The target is a DUF1367 family protein from Comamonas.

Target sequence: MAGIQIVRNPSVQASPADRDVAMRVLLGHIDGLGEDNRKSWRRFLRRLLALEPGGIVEINTKQARLGWYHRKHMALELAFFNTQDKFPQFDRFRDWLKLGAGHVDWVPTINGMVPLPKSTSYSSMEQGEMERFHGHFVDFMRTDYAGTTLWPHLSQTQRIDMVEGILGGFDE

Starting nanobody, numbered sequentially along the chain: QVQLQESGGGLVQPGGSLRLSCAASGTLASIKMMGWYRQAPGKERELVASITRSGRTVYAESVEGRFTISRDNVKNTLYLQMNSLKPEDTAMYYCRDFWSTSWGQGTQVTVSS

A model of the two together, with the target as the first chain:
């Protein structure tokens, strides 16, 4: 996505009072999501309003999208996490499933290349990339290893029933 | 948001029976998969039984044949019928909607001779 170039109008003077009103009105409608983003957003707006006449800034934006497919995948991850006995923390469960699904960055170490679970958010993934990851995730959850890990107190037949019940339950 | 409330726990002798209930504040029929967990002091939490909206059930090996999970969409309630209870079944029992973060408060089951 190409950047948007904006310019401070060199012919207009804005008083400090006008700038304060503009900040109040804008922040009343649009603010950062969460504390860190609120700080960053407000800092950016102050810099924007403090541009010298004729100053140019390039803005690059990326709109987060949570399509039906992304929501489906996240709902299934939650369902698996909620049914399983192994992982008390969702972040540990998600790291484990990423490793199993091959959703990794390869990192050089003294002992060779080591896979680490990717840390990028699912919302930054393109549709095709998300579809491939989802396919690998489903394949991994269907392995004997995954079933044994998640439900050590079930028989193998019941682990299979659990996996297929979760996957099929979303479509029912 | 669905709220869950467990009841029916208590003290029972070995070989006895109890029926646990989990009342849902929302529509139970809309919940895709539910189940019961238990946790004894000093032990990891374990899945006891689950049931899907279509009625498919899963049981832990330690309770299969003794426990029966069921749901009543008219009464908006999930049940766990627990027969032939053993001291090993002593635990706090929780119901859960597996597609949400909803948890019940738990109900204590104590089996002692």
């Amino acid at each position: 996505m190409a950047g948007i170039q904006i310019v401070r109008n060199p012919s207009v003077q804005a008083s400090p009072a006008d700038r304060d009103v503009a900040m109040r009105v804008l922040l009343g409608h649009i603010d950062g999501l969460g504390e860190d983003n609120r700080k960053s957003w407000r800092r950016f707006l102050r810099r924007l309003l403090a541009l010298e006449p004729g100053g140019i800034v390039e803005i690059n934006t990326k709109q987060a999208r949570l399509g039906w497919y992304h929501r489906k995948h996240m709902a299934l991850e939650l369902a698996f996490f909620n049914t399983q006995d192994k992982f008390p923390q969702f972040d540990r469960f998600r790291d484990w499933l990423k490793l199993g699904a091959g959703h990794v960055d390869w990192v050089p170490t003294i002992n060779g290349m080591v896979p680490l679970p990717k840390s990028t958010s699912y919302s930054s993934m393109e549709q095709g990339e998300m579809e491939r990851f989802h396919g690998h995730f489903v394949d991994f959850m269907r392995t004997d290893y995954a079933g044994t890990t998640l439900w050590p107190h079930l028989s193998q037949t019941q682990r299979i029933d659990m996996v297929e019940g979760i996957l099929g339950g979303f479509d029912e | 948001q669905v709220q869950l409330q467990e009841s029916g726990g208590g003290l029972v002798q070995p070989g006895g029976s109890l029926r646990l209930s989990c009342a849902a504040s929302g529509t139970l029929a809309s919940i895709k998969m539910m189940g019961w967990y238990r946790q004894a002091p000093g032990k990891e939490r374990e899945l006891v039984a689950s049931i899907t909206r279509s009625g498919r059930t899963v049981y832990a090996e330690s309770v299969e044949g003794r426990f029966t999970i069921s749901r009543d969409n008219v009464k908006n309630t999930l049940y766990l019928q627990m027969n032939s209870l053993k001291p090993e079944d002593t635990a706090m029992y929780y119901c859960r909607d597996f597609w949400s973060t909803s948890w019940g408060q738990g109900t204590q089951v104590t089996v002692s001779s």

All structures and binding effects described here were computed, and however plausible they seem, none was measured.

The first candidate carried S100G in the nanobody's CDR3, where the backbone of Ser100 made a hydrogen bond with the target's Asn82. In the predictions, the S100G variant looked like a far better binder than the starting design. Glycine kept that bond, while the binder's Lys32 gained a hydrogen bond to the target's Gly169 backbone, and its Arg53 traded a backbone hydrogen bond with the target's Glu172 for a salt bridge. Glycine's flexibility may have let the whole nanobody settle more comfortably. This became the working design.

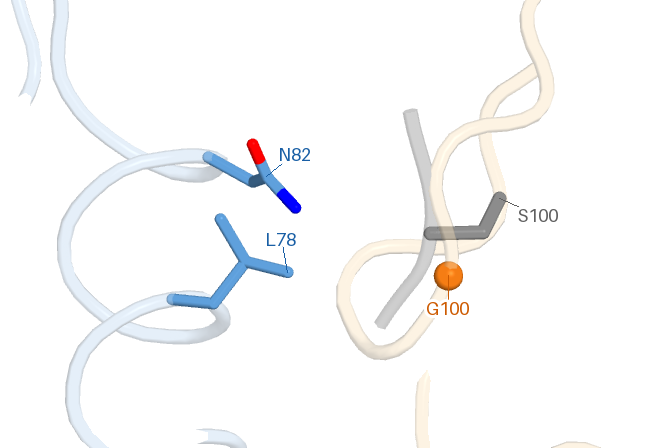
S100G near the target's Leu78 and Asn82, with the old side chain in gray, the new one in orange and target residues in blue. Here and below, any dashes link polar atoms that lie close in one sampled model; the description keeps to bonds found in a majority of the models.

The next candidate combined Y59W in CDR2 with G100S. Tyr59 and Gly100 made backbone hydrogen bonds to the target's Gln158 and Asn82, respectively. After these substitutions, the predicted affinity was much lower, and the nanobody could not be placed reliably. Restoring serine presumably gave up the earlier gain, and the bulky tryptophan, the only difference from the starting sequence, may have added to the trouble.

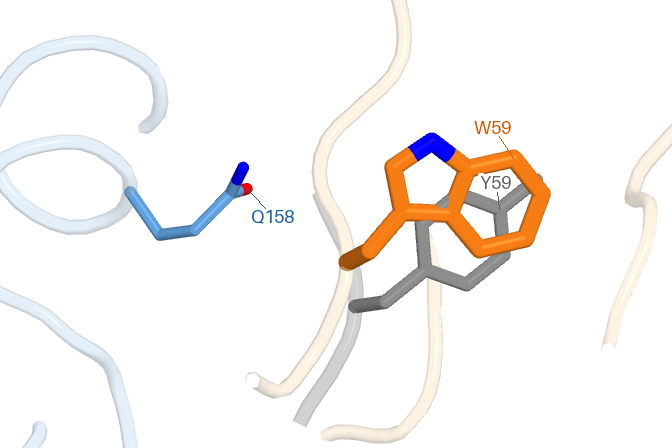
Y59W beside the target's Gln158.

Y59N was then paired with F98Y in CDR3. Tyr59 had its backbone bond to Gln158, while Phe98 lay against the target's Asn82 and Thr83 and bonded to Asn82 through its backbone. The changes were predicted to hurt binding badly, leaving no dependable model of the complex. Either the loss of a ring at 59 or the extra hydroxyl at 98 could have been responsible.

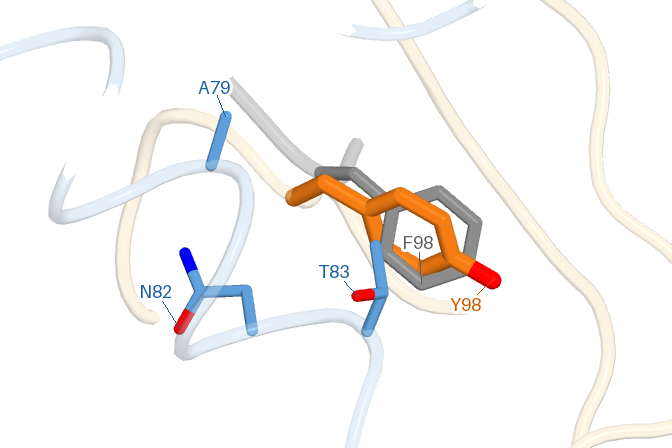
F98Y with the target's Ala79, Asn82 and Thr83.

M34L altered a CDR1 methionine that had no consistent contact with the target. The modelled M34L variant looked like neither a better nor a worse binder than the working design. Leucine stayed clear of the target too. This position usually points into a nanobody's core, where one hydrophobic residue can often stand in for another. The working design kept Met34.

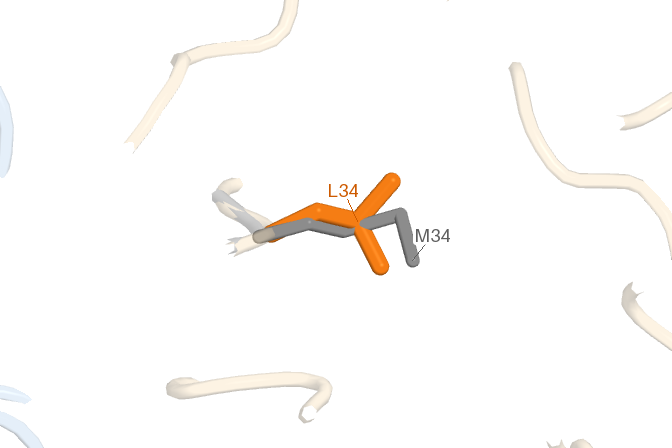
M34L, with no target residue close enough to draw.

Another candidate joined K32H in CDR1 to R96S in CDR3. Lys32 touched the target's Gly169 and hydrogen-bonded to its backbone, and Arg96 rested against Asn82 and hydrogen-bonded to it. With both substitutions, the computed affinity fell sharply, and no convincing binding position emerged. Each replaced a long, positively charged side chain with a shorter one that might not reach the same partner, but their effects could not be separated.

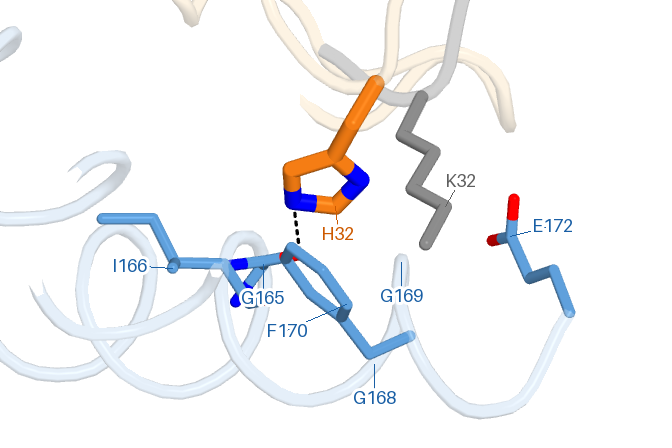
K32H among the target's Gly165, Ile166, Gly168, Gly169, Phe170 and Glu172.

G100Y put a large aromatic side chain on the glycine whose backbone bonded to Asn82. The change was predicted to be very damaging to binding, and the placement of the nanobody became uncertain. Since serine had also fared far worse than glycine here, the loop probably needed a backbone shape, or a closeness of fit, that a side chain made difficult.

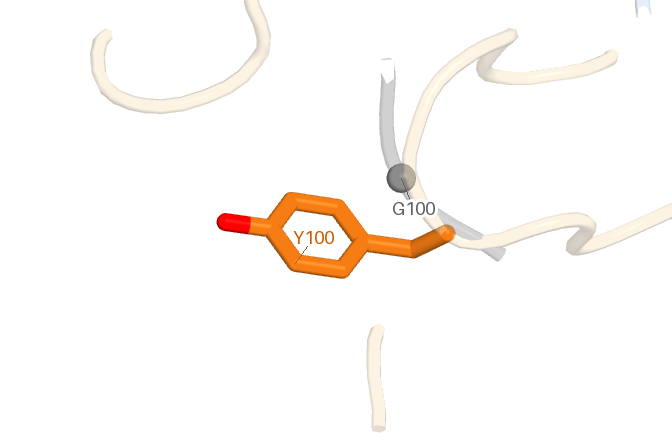
G100Y, with no target residue within drawing range.

R56T changed a CDR2 arginine that leaned against the target's Asp161 and formed a salt bridge with it. The R56T variant was predicted to be a far worse binder than the working design, and it yielded no trustworthy complex. Threonine is short and uncharged, so it could not replace the ion pair. As the only substitution, it suggested that Arg56's charge and reach mattered on this helix.

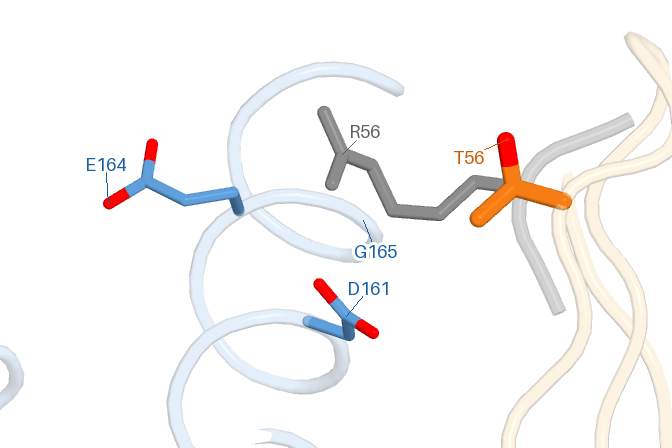
R56T facing the target's Asp161, Glu164 and Gly165.

S50I in CDR2 came together with R96L. Ser50 only grazed the target's Met162, and Arg96 had its hydrogen bond to Asn82. After this pair, the expected affinity was far lower, and there was no reliable structure from which to read new contacts. Isoleucine may have been too large for the space beside Met162, or leucine may have been a poor shape for position 96.

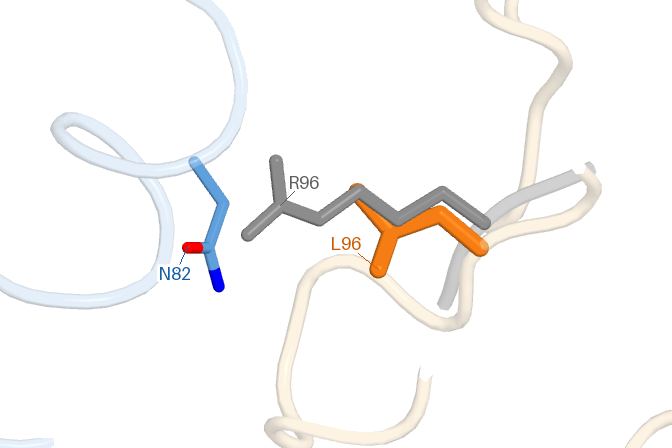
R96L next to the target's Asn82.

The following candidate carried Y59E and R96N, at the residues bonded to the target's Gln158 and Asn82, respectively. Together they were predicted to weaken binding greatly, and the binding mode was left unresolved. The pair added a negative charge and removed a positive one, which could be unhelpful against a surface bearing Asp85, Asp161 and Glu172, though neither substitution could be blamed individually.

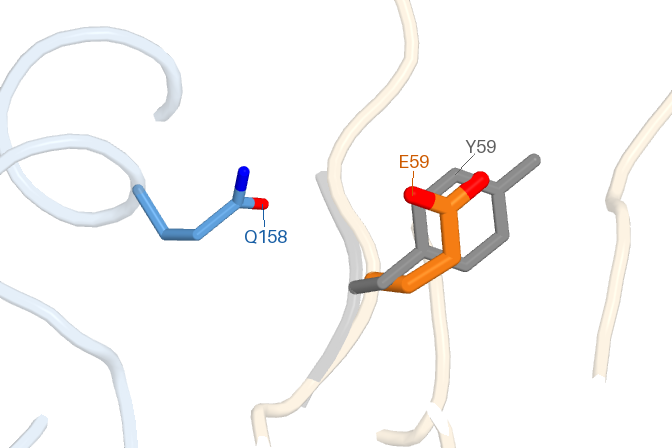
Y59E near the target's Gln158, with the variant laid onto the earlier design's pose.

R96Y by itself replaced the arginine that touched and hydrogen-bonded to Asn82. In the modelling, this variant looked like a much poorer binder than the working design, with no well-defined position on the target. Tyrosine can also form hydrogen bonds, but its broad, rigid ring may not have fitted where the flexible arginine had.

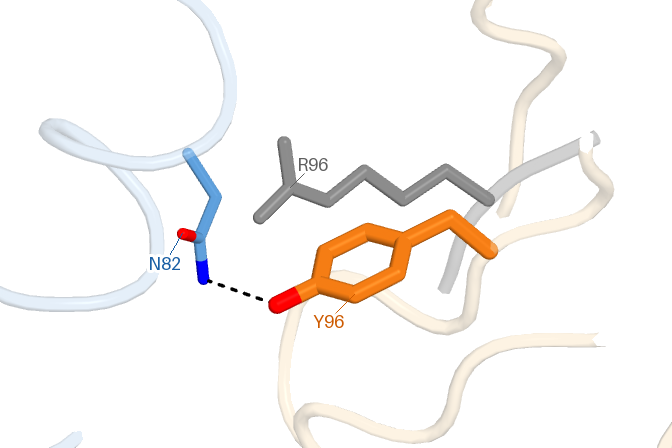
R96Y alongside the target's Asn82.

W99I altered the CDR3 tryptophan that nestled among the target's Ala75, Leu76, Ala79, Ile166 and Gly169, a largely nonpolar patch formed by two helical stretches. After W99I, the predicted affinity dropped steeply, and the complex could not be modelled with confidence. Isoleucine is hydrophobic too, but it probably lacked the broad, flat surface needed to span both stretches.

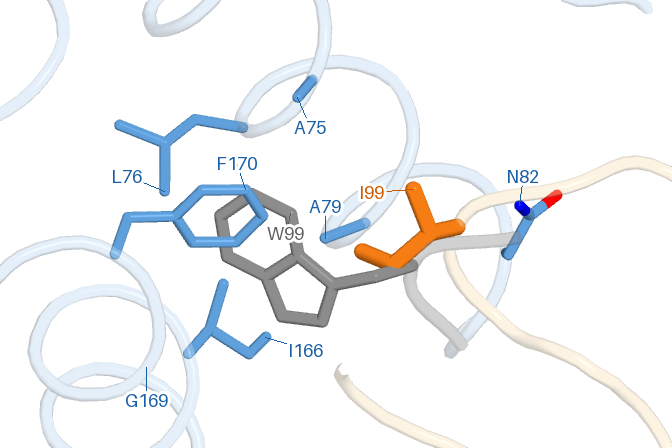
W99I amid the target's Ala75, Leu76, Ala79, Asn82, Ile166, Gly169 and Phe170.

R56M was tried with F98Y. Arg56 supplied the salt bridge to Asp161, and Phe98 sat against Asn82 and Thr83. The changes were computed to hurt binding severely, and no credible arrangement of the two proteins was found. Methionine has much of arginine's length but no charge, which fitted the idea that the salt bridge mattered. However, F98Y had already appeared in another poorly performing pair and might have contributed.

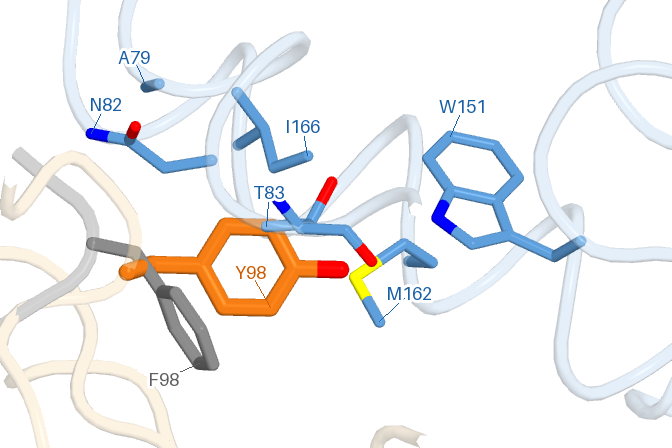
F98Y with the target's Ala79, Asn82, Thr83, Trp151, Met162 and Ile166, the variant laid onto the earlier design's pose.

R53N replaced the CDR2 arginine that formed a salt bridge with Glu172, the target's terminal residue. The R53N variant looked, by prediction, like a far weaker binder than the working design, and its docking was unreliable. Asparagine is polar but short and neutral, so the likely cost was the ion pair with this acidic end of the chain.

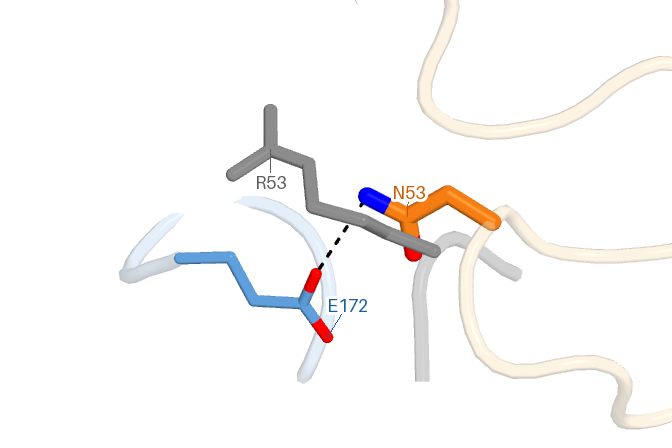
R53N opposite the target's Glu172.

F98T exchanged the ring lying against Asn82 and Thr83 for a small, branched side chain. After F98T, the modelled affinity was much lower. Threonine kept the backbone bond to Asn82 and touched the target's Ala79 and Thr83. Elsewhere, the binder's Tyr37 gained contact with Thr83, and its Thr52 lost contact with the target's Gly165. These modest shifts did not fully explain so large a drop, but threonine may have left empty space that the ring had filled.

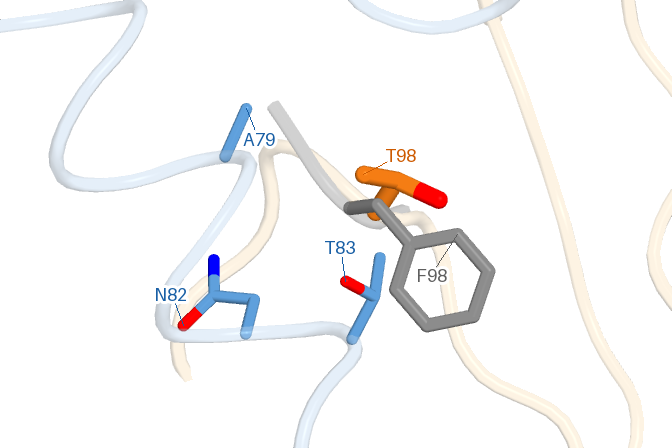
F98T against the target's Ala79, Asn82 and Thr83.

Two CDR2 substitutions, T52S and Y59D, came next. Thr52 rested on Gly165, and Tyr59 bonded to Gln158 through its backbone. The pair was predicted to impair binding heavily and gave no clear binding geometry. Serine lacks a methyl group that may have helped cover the helix at Gly165. Aspartate could in principle keep a backbone bond, so any harm at 59 may have come from its charge or from losing a ring that supported the local fold.

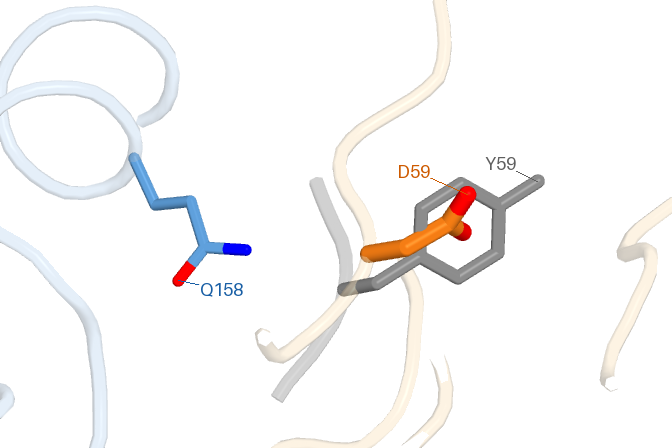
Y59D close to the target's Gln158.

S50T was combined with R96I. Ser50 made only marginal contact with Met162, while Arg96 lay against Asn82 and hydrogen-bonded to it. The resulting variant was predicted to be a better binder than the working design, and took its place. Thr50 now sat properly against Met162, and Ile96 merely brushed Asn82. In the binder's framework, Tyr37 and Arg45 gained contact with the target's Asp85, Arg45 through a salt bridge. Meanwhile the binder's Met33 lost touch with Met162, and Gly100 lost its bond to Asn82.

Threonine's extra methyl may have filled a small gap, and isoleucine may have allowed a shift that brought the framework toward Asp85. Neither was tested alone, so the credit belonged to the pair. Evidently Arg96's hydrogen bond was dispensable in this setting, and the earlier losses at that position may have reflected side-chain shape or the accompanying substitutions.

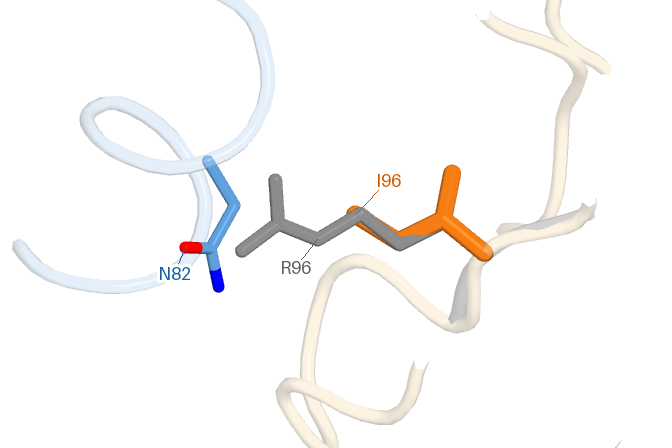
R96I beside the target's Asn82.

On this new working design, W99F put a smaller aromatic ring where tryptophan touched Ala75, Leu76, Ala79, Ile166 and Gly169. After W99F, the predicted affinity was lower. Phenylalanine kept most of these neighbors but exchanged Gly169 for the target's Phe170. The binder's Lys32 also met Phe170 and lost its bond to Gly169, Glu64 gained a hydrogen bond to Gln158, and Tyr37 and Glu61 lost contact with the target's Asp85 and Leu154, respectively. Taken with the isoleucine result, this suggested that the patch preferred tryptophan's full size.

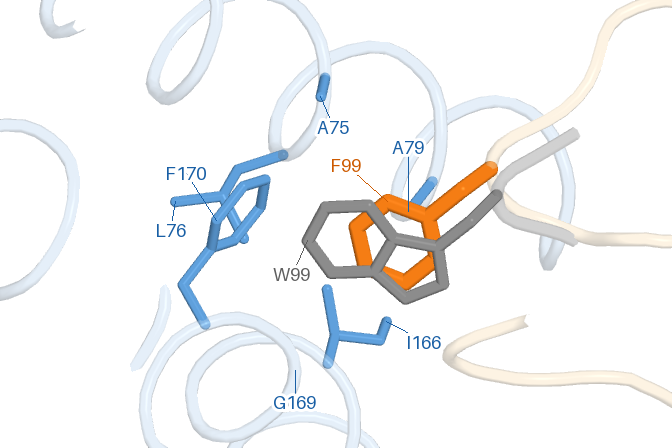
W99F among the target's Ala75, Leu76, Ala79, Ile166, Gly169 and Phe170.

R56G and V58I were made together in CDR2. Arg56 paired with Asp161, and Val58 nestled against the target's Leu154, Gln158, Asp161 and Met162. The changes were predicted to hurt binding greatly. Ile58 kept valine's neighbors, but Gly56 made no lasting contact. The binder's Arg53 gained packing against Glu172, while Thr50 came away from Met162, and Glu61 lost both its contact with Leu154 and its backbone bond to the target's His153. The missing salt bridge was a likely cause, given R56T, although the larger isoleucine may also have pushed the surfaces apart.

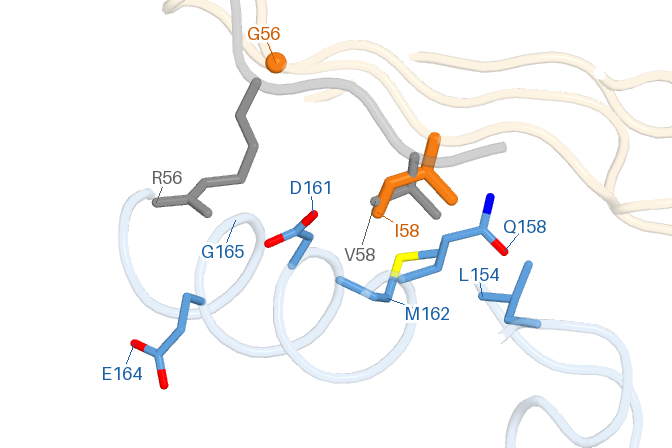
V58I and R56G with the target's Leu154, Gln158, Asp161, Met162, Glu164 and Gly165.

The best design overall carried S50T, R96I and S100G. It was predicted to bind far better than the starting nanobody, and its interface was modelled with confidence.

Final sequence: QVQLQESGGGLVQPGGSLRLSCAASGTLASIKMMGWYRQAPGKERELVATITRSGRTVYAESVEGRFTISRDNVKNTLYLQMNSLKPEDTAMYYCIDFWGTSWGQGTQVTVSS

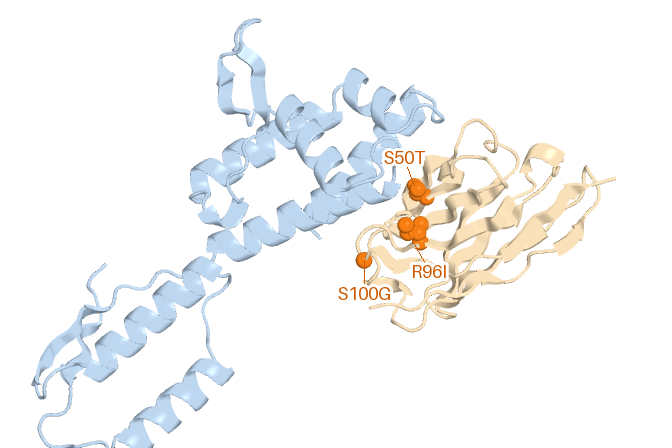
The whole final complex, with the target in pale blue, the binder in pale orange and the side chains that differ from the start as orange spheres.

Against this target, the predictions favor a binder that fills the nonpolar surface between the helices and meets the surrounding acidic residues with positive charges. In CDR3, that means tryptophan at 99 for the patch around the target's Ala75, Leu76, Ala79 and Ile166, phenylalanine at 98 against Asn82 and Thr83, and glycine at 100. The target's Asn82 is a hub for hydrogen bonds, made in the final model by the binder's Tyr37, Phe98 backbone and Thr101. Arginines at 53 and 56 are favored for the target's Glu172 and Asp161, and the binder's Arg45 adds a salt bridge to Asp85.

Thr50, against the target's Met162, and Ile96 are favored as a pair. The binder's Lys32, Thr52, Val58 and Tyr59 also line the interface and seem worth keeping, though they were only changed alongside other residues. The predictions argue against smaller side chains at 98 or 99, short neutral ones at 53 or 56, tyrosine at 96, and serine or tyrosine in place of Gly100.